# Fitting a nanobody to a helical face of ribosomal protein L7ae

A helical surface that mixes hydrophobic and charged side chains poses a chemical problem: a binder must cover the nonpolar atoms without stranding the neighbouring charges away from water. Here the surface belongs to 50S ribosomal protein L7ae from Atribacterota, and the binder is a 123-residue nanobody. All structures, and all judgments of whether a change helps or harms binding, are computed rather than measured.

Target sequence: MGLEELRTAKRVVGMRETQRAIERGRAKKVFVALDVDAPIREAIVALAREKNVPVEYVENARELGRVCGIEVRSSCAAIVEEQKG

Starting nanobody: EVQLVESGGGLVKPGGSLRLSCAASGFTFRYRAMAWFRQAPGKEREFVSAIDLRGVIEYADSVKGRFTISRDNAKNSLYLQMNSLRAEDTAVYYCARSAFILLTTREEDYIYWGQGTLVTVSS

Backbone model:
Amino acid sequence: MGLEELRTAKRVVGMRETQRAIERGRAKKVFVALDVDAPIREAIVALAREKNVPVEYVENARELGRVCGIEVRSSCAAIVEEQKG
Amino acid sequence: EVQLVESGGGLVKPGGSLRLSCAASGFTFRYRAMAWFRQAPGKEREFVSAIDLRGVIEYADSVKGRFTISRDNAKNSLYLQMNSLRAEDTAVYYCARSAFILLTTREEDYIYWGQGTLVTVSS
């Protein structure tokens, strides 16, 4: 499913890295934790939509961090392009 | 296309006031952290003030109490009210858009810049 794709794909993790990837057009899909502060979650989703990047939700930030192979919570992550032209 | 267009600069005597405006287009304005920077002749560009999507604000120490940043999301506009102007406030003032939604005062986090508007404070 969506989380399995994140586990095996090239990715960036965390709010700043996810936002950079969206801004630079590198993000193919964004994952956002449902337990993140609602205004922040909405802003990340809006940024992704502005760039036509699909968004998937993850139940909580701990689960998202674990799938990305880190010991800490992560509010968001993105699958990114391996190469940019 | 992201565009930022500053206006409102001019010549003013010490103690005077000016209001700078920045018209923004090409992005979802309300979600981006925005800032004013300035560059005096012969000096490096320096942070003046920033505001983020939640209305969290920061000022450089040199302008606290004299300058007020604000935004109008309905008009996609950023403002800087400058009061009690001093000769050392003379600079080109730049409107800048962050890569991020949250407040940052670091110049490298600002990726789009206007052309600048000149403020001259002189007797």
């Amino acid at each position: 499913m969506g989380l399995e794709e994140l586990r095996t794909a090239k990715r960036v993790v965390g709010m700043r890295e996810t936002q950079r990837a969206i801004e630079r057009g590198r993000a193919k899909k964004v994952f956002v934790a449902l337990d993140v502060d609602a205004p922040i979650r909405e802003a990340i989703v809006a940024l992704a939509r502005e760039k036509n990047v699909p968004v998937e939700y993850v139940e909580n930030a701990r689960e998202l961090g674990r799938v990305c192979g880190i010991e800490v919570r992560s509010s968001c992550a993105a699958i990114v392009e391996e190469q940019k032209g | 296309e992201v565009q930022l267009v500053e206006s409102g600069g001019g010549l003013v005597k010490p103690g005077g006031s000016l209001r700078l405006s920045c018209a923004a287009s090409g992005f979802t304005f309300r979600y981006r952290a925005m800032a004013w920077f300035r560059q005096a002749p012969g000096k490096e560009r320096e942070f003046v003030s920033a505001i983020d999507l939640r209305g969290v604000i920061e000022y450089a120490d040199s302008v606290k109490g004299r300058f007020t940043i604000s935004r109008d999301n309905a008009k996609n506009s950023l403002y800087l009210q400058m009061n009690s102007l001093r000769a050392e406030d003379t600079a080109v003032y730049y409107c800048a858009r962050s890569a991020f939604i949250l407040l940052t005062t670091r110049e490298e986090d600002y990726i789009y810049w206007g052309q600048g508007t000149l403020v001259t404070v002189s007797s």

Numbering is sequential along each chain. In the starting model, CDR3 sets Ile101 and Leu102 against hydrophobic target residues, while binder Arg97 and Asp109 pair with target Glu23 and Arg16. CDR1 lies along the target helix carrying Ala43 and Leu47. Every replacement is in the nanobody, and each trial modifies the current lead, the best design so far.

## Trial 1: Thr57, Phe101 and Asp102

With threonine in place of Ile57, phenylalanine in place of Ile101 and aspartate in place of Leu102, predicted binding is reduced. Phe101 keeps the backbone hydrogen bond to target Gln19 but loses Ile40. Asp102 trades packing on target Met15 and Ile40 for a salt bridge to Arg16, which may not repay the lost burial. Position 57 makes no steady contact either way.

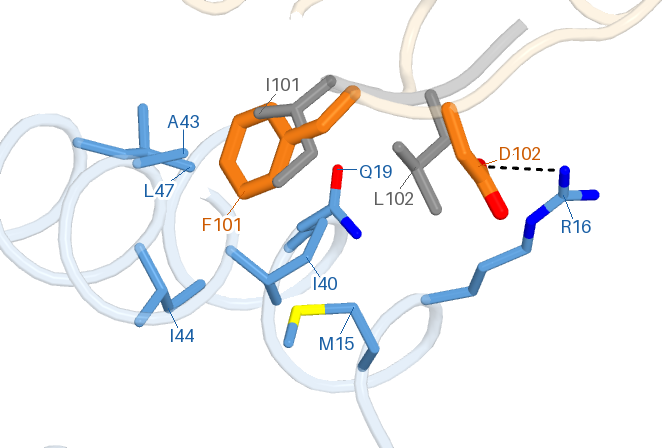
Phe101 and Asp102 near target Met15, Arg16 and Ile40, with old side chains gray, new ones orange and target residues blue. Here and below, any dashes link polar atoms that lie close in one sampled model; the discussion ignores those that don't recur across predictions.

## Trial 2: Asn101, Glu109 and Lys112

Asparagine in place of Ile101, glutamate in place of Asp109 and lysine in place of Tyr112 are predicted to impair binding severely. No reliable pose emerges. Ile101 lies among target Met15, Ile40, Ala43, Ile44 and Leu47, where an amide would probably lack partners, though the other replacements may contribute.

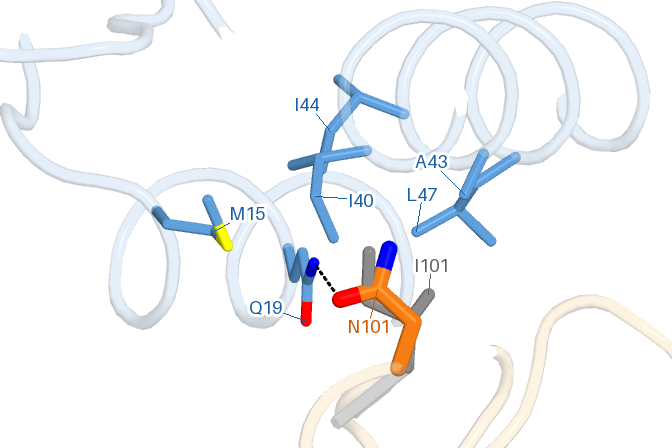
Asparagine in place of Ile101, with target Met15, Ile40 and Leu47.

## Trial 3: Arg101, Trp109 and His112

Arginine in place of Ile101, tryptophan in place of Asp109 and histidine in place of Tyr112 score far below the current lead. The variant cannot be placed with confidence. Plausible costs are a charge in the hydrophobic patch and removal of the carboxylate that pairs with target Arg16.

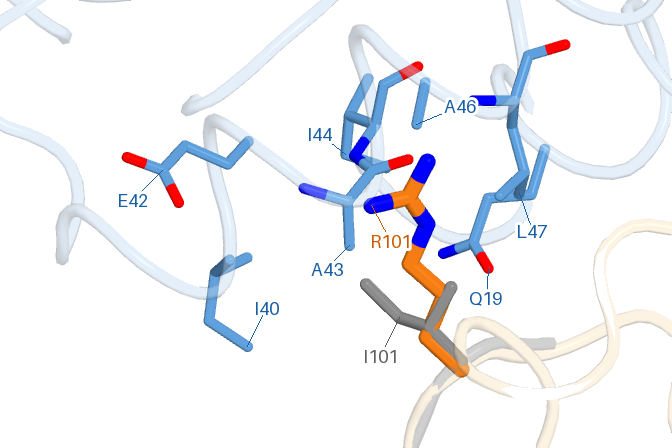
Arg101, laid onto the earlier design's pose, with target Ile40, Ala43 and Leu47.

## Trial 4: Ser26 and His54

With serine in place of Gly26 and histidine in place of Arg54, the modelled interface deteriorates sharply. The pose becomes uncertain, although Gly26 only grazes target Glu50, and Arg54 only brushes target Asp37 and Ile40. Such light contacts do not explain the loss.

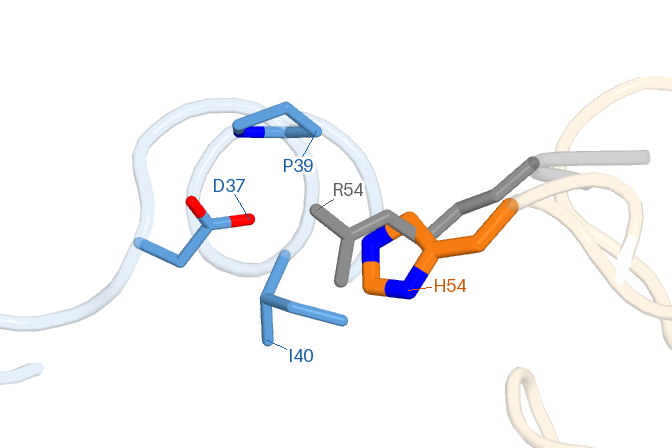
Histidine in place of Arg54, with target Asp37, Pro39 and Ile40.

## Trial 5: Leu31 and Met99

With leucine in place of Tyr31 and methionine in place of Ala99, predicted binding is improved. Ala99 hardly reaches target Gln19, whereas the longer methionine lies against Arg20 and Glu23, as binder Phe100 gives up its Arg20 contact. Leu31 keeps target Ala43 and Leu47 but loses Ala46. Methionine's reach is a plausible source of the gain, though it is not tested alone. Both replacements carry forward.

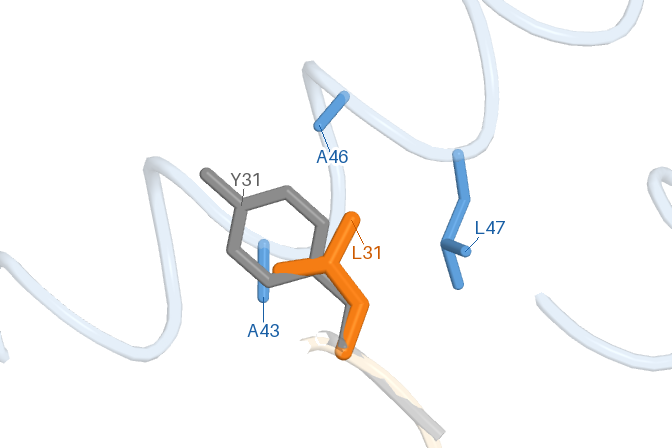
Leucine in place of Tyr31, with target Ala43, Ala46 and Leu47.

## Trial 6: Lys28, Ile54 and Arg100

Lysine in place of Thr28, isoleucine in place of Arg54 and arginine in place of Phe100 are computed to be strongly unfavorable. The model finds no dependable arrangement. In the current lead, Thr28 hydrogen-bonds to target Glu50 and Phe100 rests on target Arg16 and Gln19, so Arg100 could bring like charges together.

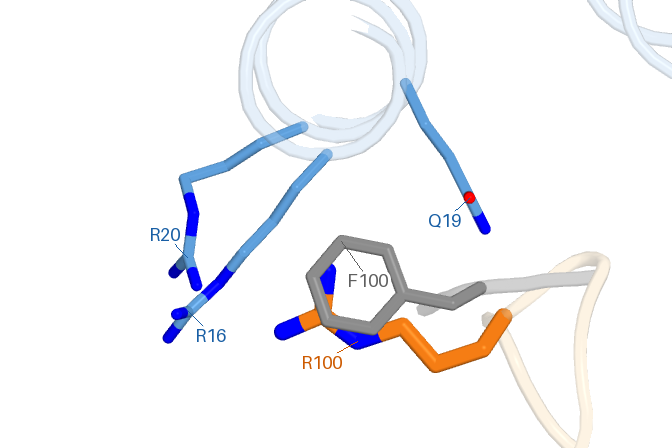
Arginine in place of Phe100, with target Arg16, Gln19 and Arg20.

## Trial 7: His53 and His54

Histidine in place of both Leu53 and Arg54 scores below the current lead. His54 gains packing on target Pro39, but His53 loses leucine's light contact with target Pro39 and Ile40. Binder Ile101 also leaves target Met15 and Ile40, and binder Arg32 leaves Leu47, suggesting that changes at the rim can unsettle the centre.

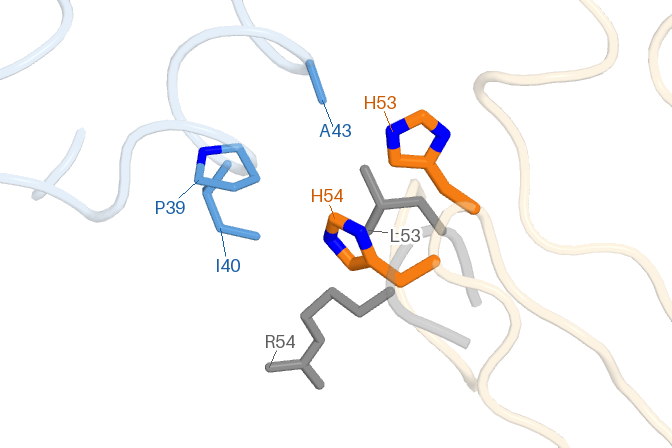
His53 and His54, with target Pro39, Ile40 and Ala43.

## Trial 8: Val101, Trp102 and Pro109

Valine in place of Ile101, tryptophan in place of Leu102 and proline in place of Asp109 are predicted to impair binding. The shorter valine no longer reaches target Met15 or Leu47, and proline forfeits the salt bridge to target Arg16. Trp102 spreads over target Met15, Arg16 and Gln19, apparently without making up the difference.

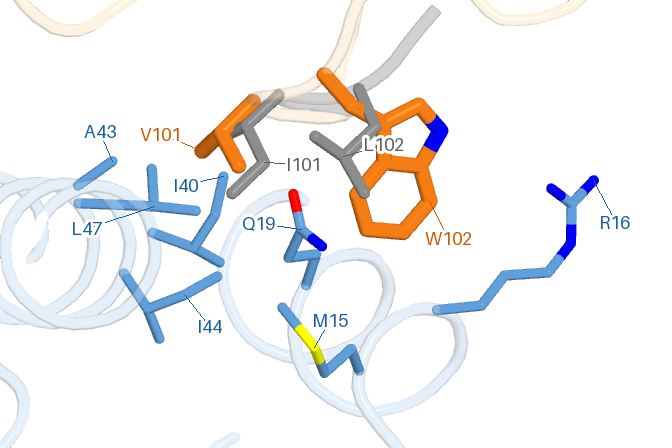
Val101 and Trp102, with target Met15, Arg16, Gln19 and Leu47.

## Trial 9: Glu28, Ser100 and Tyr101

With glutamate in place of Thr28, serine in place of Phe100 and tyrosine in place of Ile101, predicted binding is greatly reduced. Without a trustworthy pose, the old contacts are the only guide. Glu28 could repel target Glu50, serine offers little to pack against target Arg16, and tyrosine may be too large and polar for the hydrophobic patch.

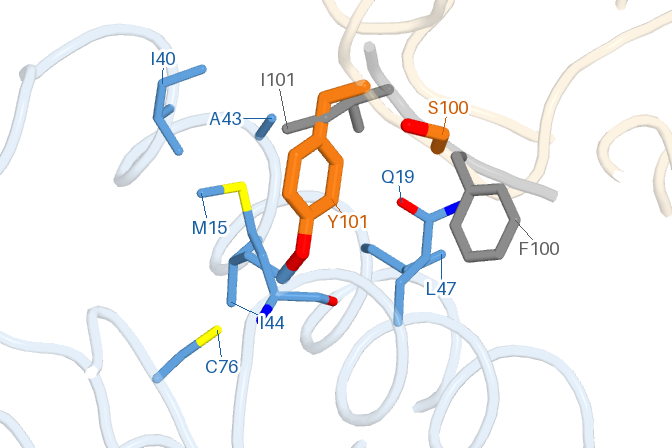
Tyr101 and Ser100, with target Met15, Gln19 and Ile44.

## Trial 10: Lys31, Ile32 and Pro111

With lysine in place of Leu31, isoleucine in place of Arg32 and proline in place of Ile111, the modelled interface improves. Ile32 keeps the packing on target Leu47 while surrendering salt bridges to Glu23 and Glu50. Binder Arg97 now pairs with both glutamates, which may make a second arginine unnecessary. Lys31 lies on target Glu42 and Ala43, and Pro111 stays against Glu23.

Binder Tyr112 gains packing on target Glu23 and a hydrogen bond to Lys51, while binder Thr28 loses its backbone bond to Glu50 and Leu102 leaves target Ile40. No replacement can take sole credit, and all three carry forward.

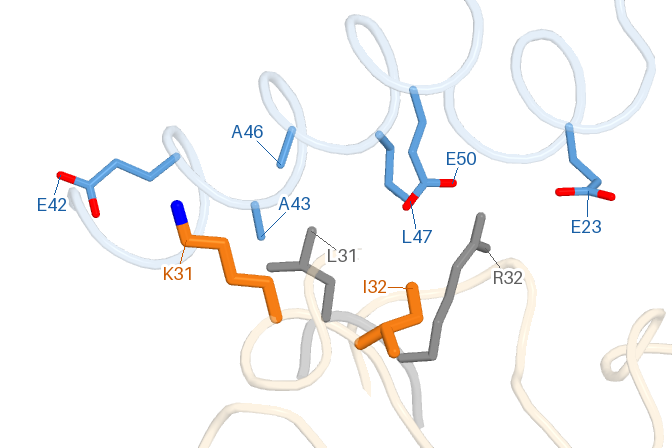
Lys31 and Ile32, with target Glu23, Glu42, Leu47 and Glu50.

## Trial 11: Asn32, Ile53 and Ser54

Asparagine in place of Ile32, isoleucine in place of Leu53 and serine in place of Arg54 score far below the current lead. The complex is poorly defined. Short polar side chains probably cannot reproduce the packing of Ile32 on target Leu47 or of Arg54 on target Ile40.

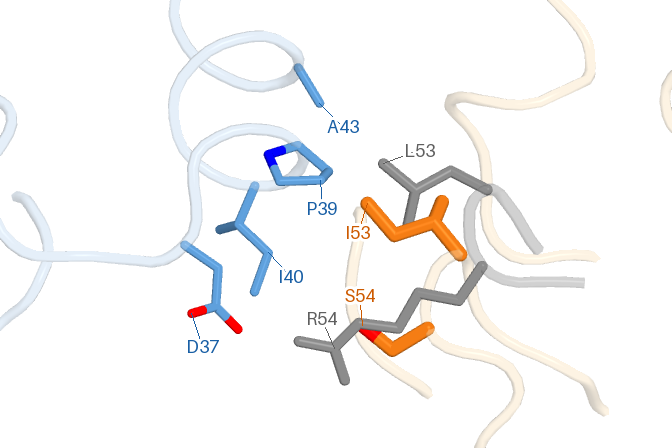
Ile53 and Ser54, with target Asp37, Pro39, Ile40 and Ala43.

## Trial 12: Asn27, Tyr31 and Tyr109

Asparagine in place of Phe27, with tyrosine in place of both Lys31 and Asp109, is computed to be highly unfavorable. No convincing pose results. Tyr109 cannot form the salt bridge to target Arg16, and Phe27, which only skims target Glu50, may support CDR1 from within. Any effect of Tyr31 beside target Glu42 and Ala43 cannot be separated out.

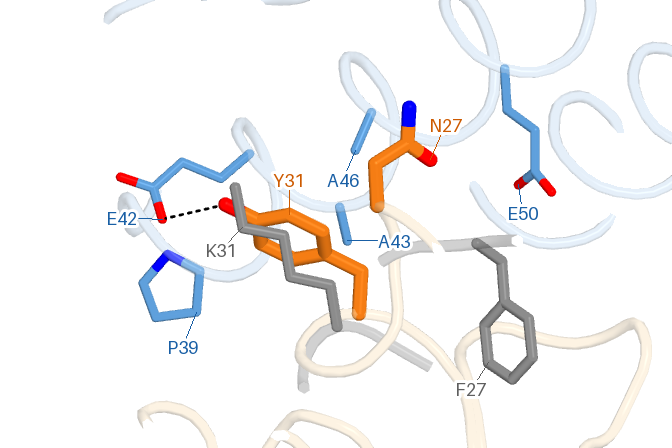
Tyr31 and Asn27, with target Glu42, Ala43, Ala46 and Glu50.

## Trial 13: Tyr97 and Phe102

With tyrosine in place of Arg97 and phenylalanine in place of Leu102, predicted binding is sharply reduced. The pose is unreliable, but a neutral ring would presumably leave target Glu23 and Glu50 without their shared countercharge. Phenylalanine may also fit less well than leucine against target Met15.

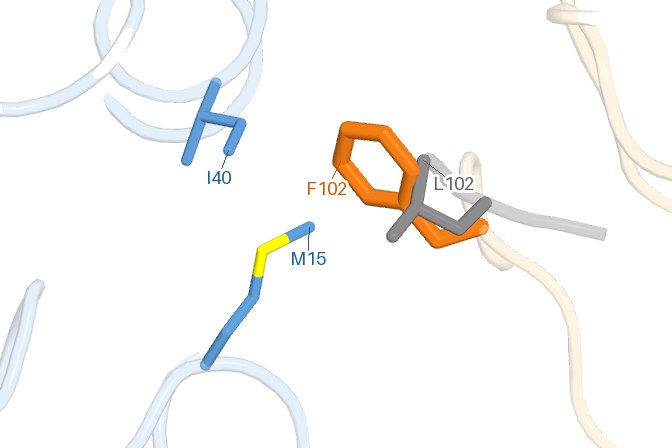
Phenylalanine in place of Leu102, with target Met15 and Ile40.

## Trial 14: Tyr28, Lys97 and Phe106

Tyrosine in place of Thr28, lysine in place of Arg97 and phenylalanine in place of Arg106 are predicted to impair binding greatly. No clear binding mode remains. Lysine keeps the charge but may not span target Glu23 and Glu50 as the broader guanidinium does. New rings near target Ala46 and Arg16 could also be responsible.

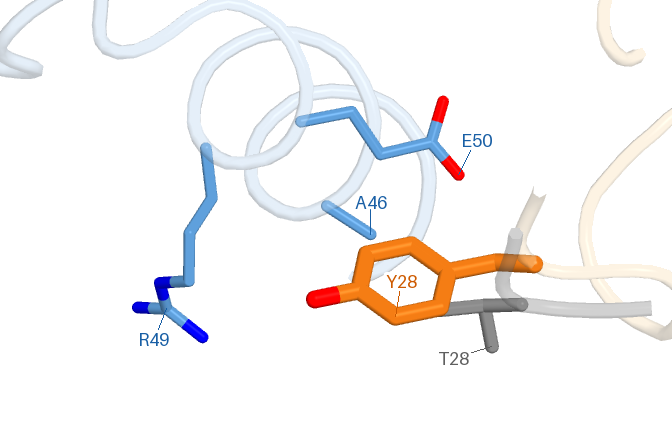
Tyrosine in place of Thr28, with target Ala46, Arg49 and Glu50.

## Trial 15: His27, Arg102 and Arg109

With histidine in place of Phe27 and arginine in place of both Leu102 and Asp109, the modelled interface deteriorates severely. The geometry is uncertain, but reversing the charge at 109 would likely turn attraction to target Arg16 into repulsion. Arg102 adds another charge where leucine covers target Met15.

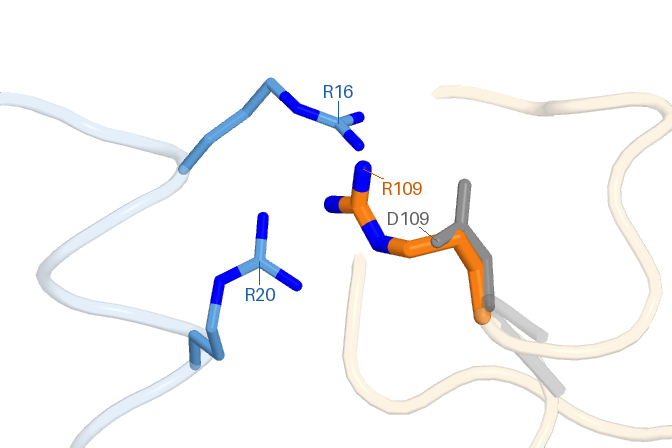
Arg109, laid onto the earlier design's pose, with target Arg16 and Arg20.

## Trial 16: Thr101 and Trp109

Threonine in place of Ile101 and tryptophan in place of Asp109 score far below the current lead. The nanobody has no well-defined placement. Threonine is branched like isoleucine but smaller and more polar, probably a poor match for target Ile44 and Leu47. Tryptophan also removes the countercharge for target Arg16.

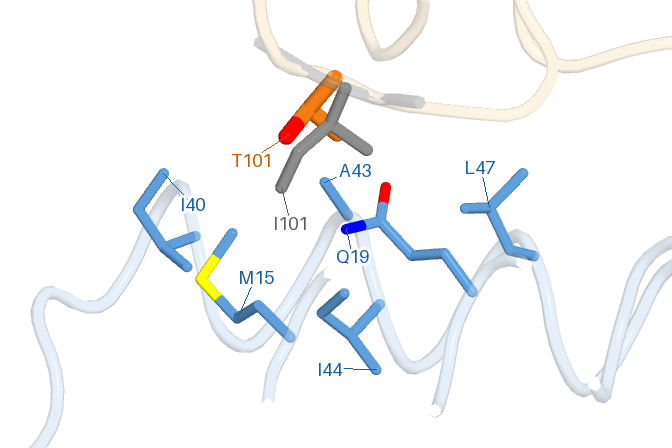
Thr101, laid onto the earlier design's pose, with target Met15, Ile44 and Leu47.

## Trial 17: Tyr31, Gln54 and Pro106

Tyrosine in place of Lys31, glutamine in place of Arg54 and proline in place of Arg106 are computed to be favorable. Tyr31 keeps target Glu42 and Ala43 and adds Ala46, while Gln54 retains only glancing contact with target Ile40. Pro106 makes no steady contact but removes a positive charge near target Arg16. Broader packing and less repulsion may both help, and all three carry forward. Tyr31 alone therefore seems unlikely to explain trial 12.

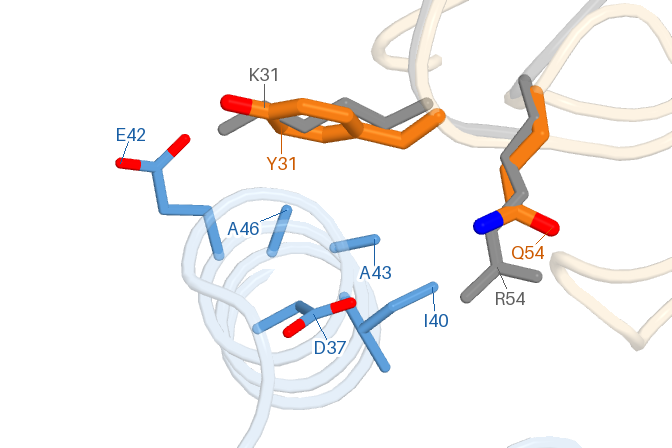
Tyr31 and Gln54, with target Ile40, Glu42, Ala43 and Ala46.

## Trial 18: Lys31 and Asn101

With lysine in place of Tyr31 and asparagine in place of Ile101, predicted binding is greatly reduced. No credible pose is found. Since an earlier lead accommodates Lys31, the likelier cause is the amide at 101 among the target's hydrophobic side chains.

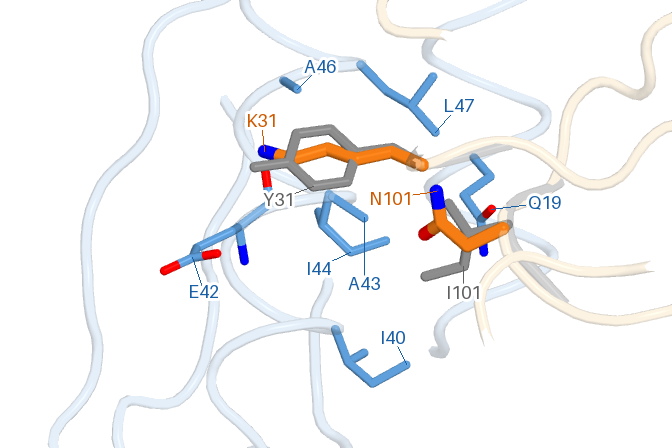
Asn101 and Lys31, laid onto the earlier design's pose, with target Ile40, Glu42 and Leu47.

## The final design

The trial 17 variant is the overall best, scoring far above the start with a confidently predicted interface. It differs from the start by Ile32, Gln54, Met99, Pro106 and Pro111, with position 31 back at tyrosine.

Final nanobody: EVQLVESGGGLVKPGGSLRLSCAASGFTFRYIAMAWFRQAPGKEREFVSAIDLQGVIEYADSVKGRFTISRDNAKNSLYLQMNSLRAEDTAVYYCARSMFILLTTPEEDYPYWGQGTLVTVSS

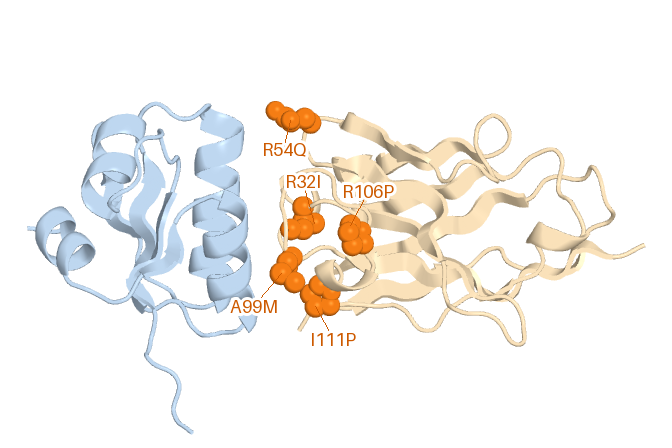
The whole final complex, with the target pale blue, the binder pale orange and side chains that differ from the start as orange spheres.

## What this target wants from a binder

The predictions favor isoleucine at binder position 101, packed among target Met15, Ile40, Ala43, Ile44 and Leu47, with its backbone hydrogen-bonded to Gln19. Every variant that replaces it scores lower, although each carries other replacements too. Around it they favor largely nonpolar binder side chains: Tyr31 over target Ala43 and Ala46, Ile32 on Leu47, Met99 along Arg20 and Glu23, Phe100 on Arg16 and Gln19, and Leu102 on Met15.

At the edges they favor complementary charges, with binder Arg97 between target Glu23 and Glu50, and binder Asp109 opposite target Arg16. Binder Pro111 and Tyr112 cover target Glu23, and the tyrosine hydrogen-bonds to it and to Lys51. The predictions argue against polar, charged or aromatic residues at 101, against giving up Arg97 or Asp109, and against positive charge near target Arg16.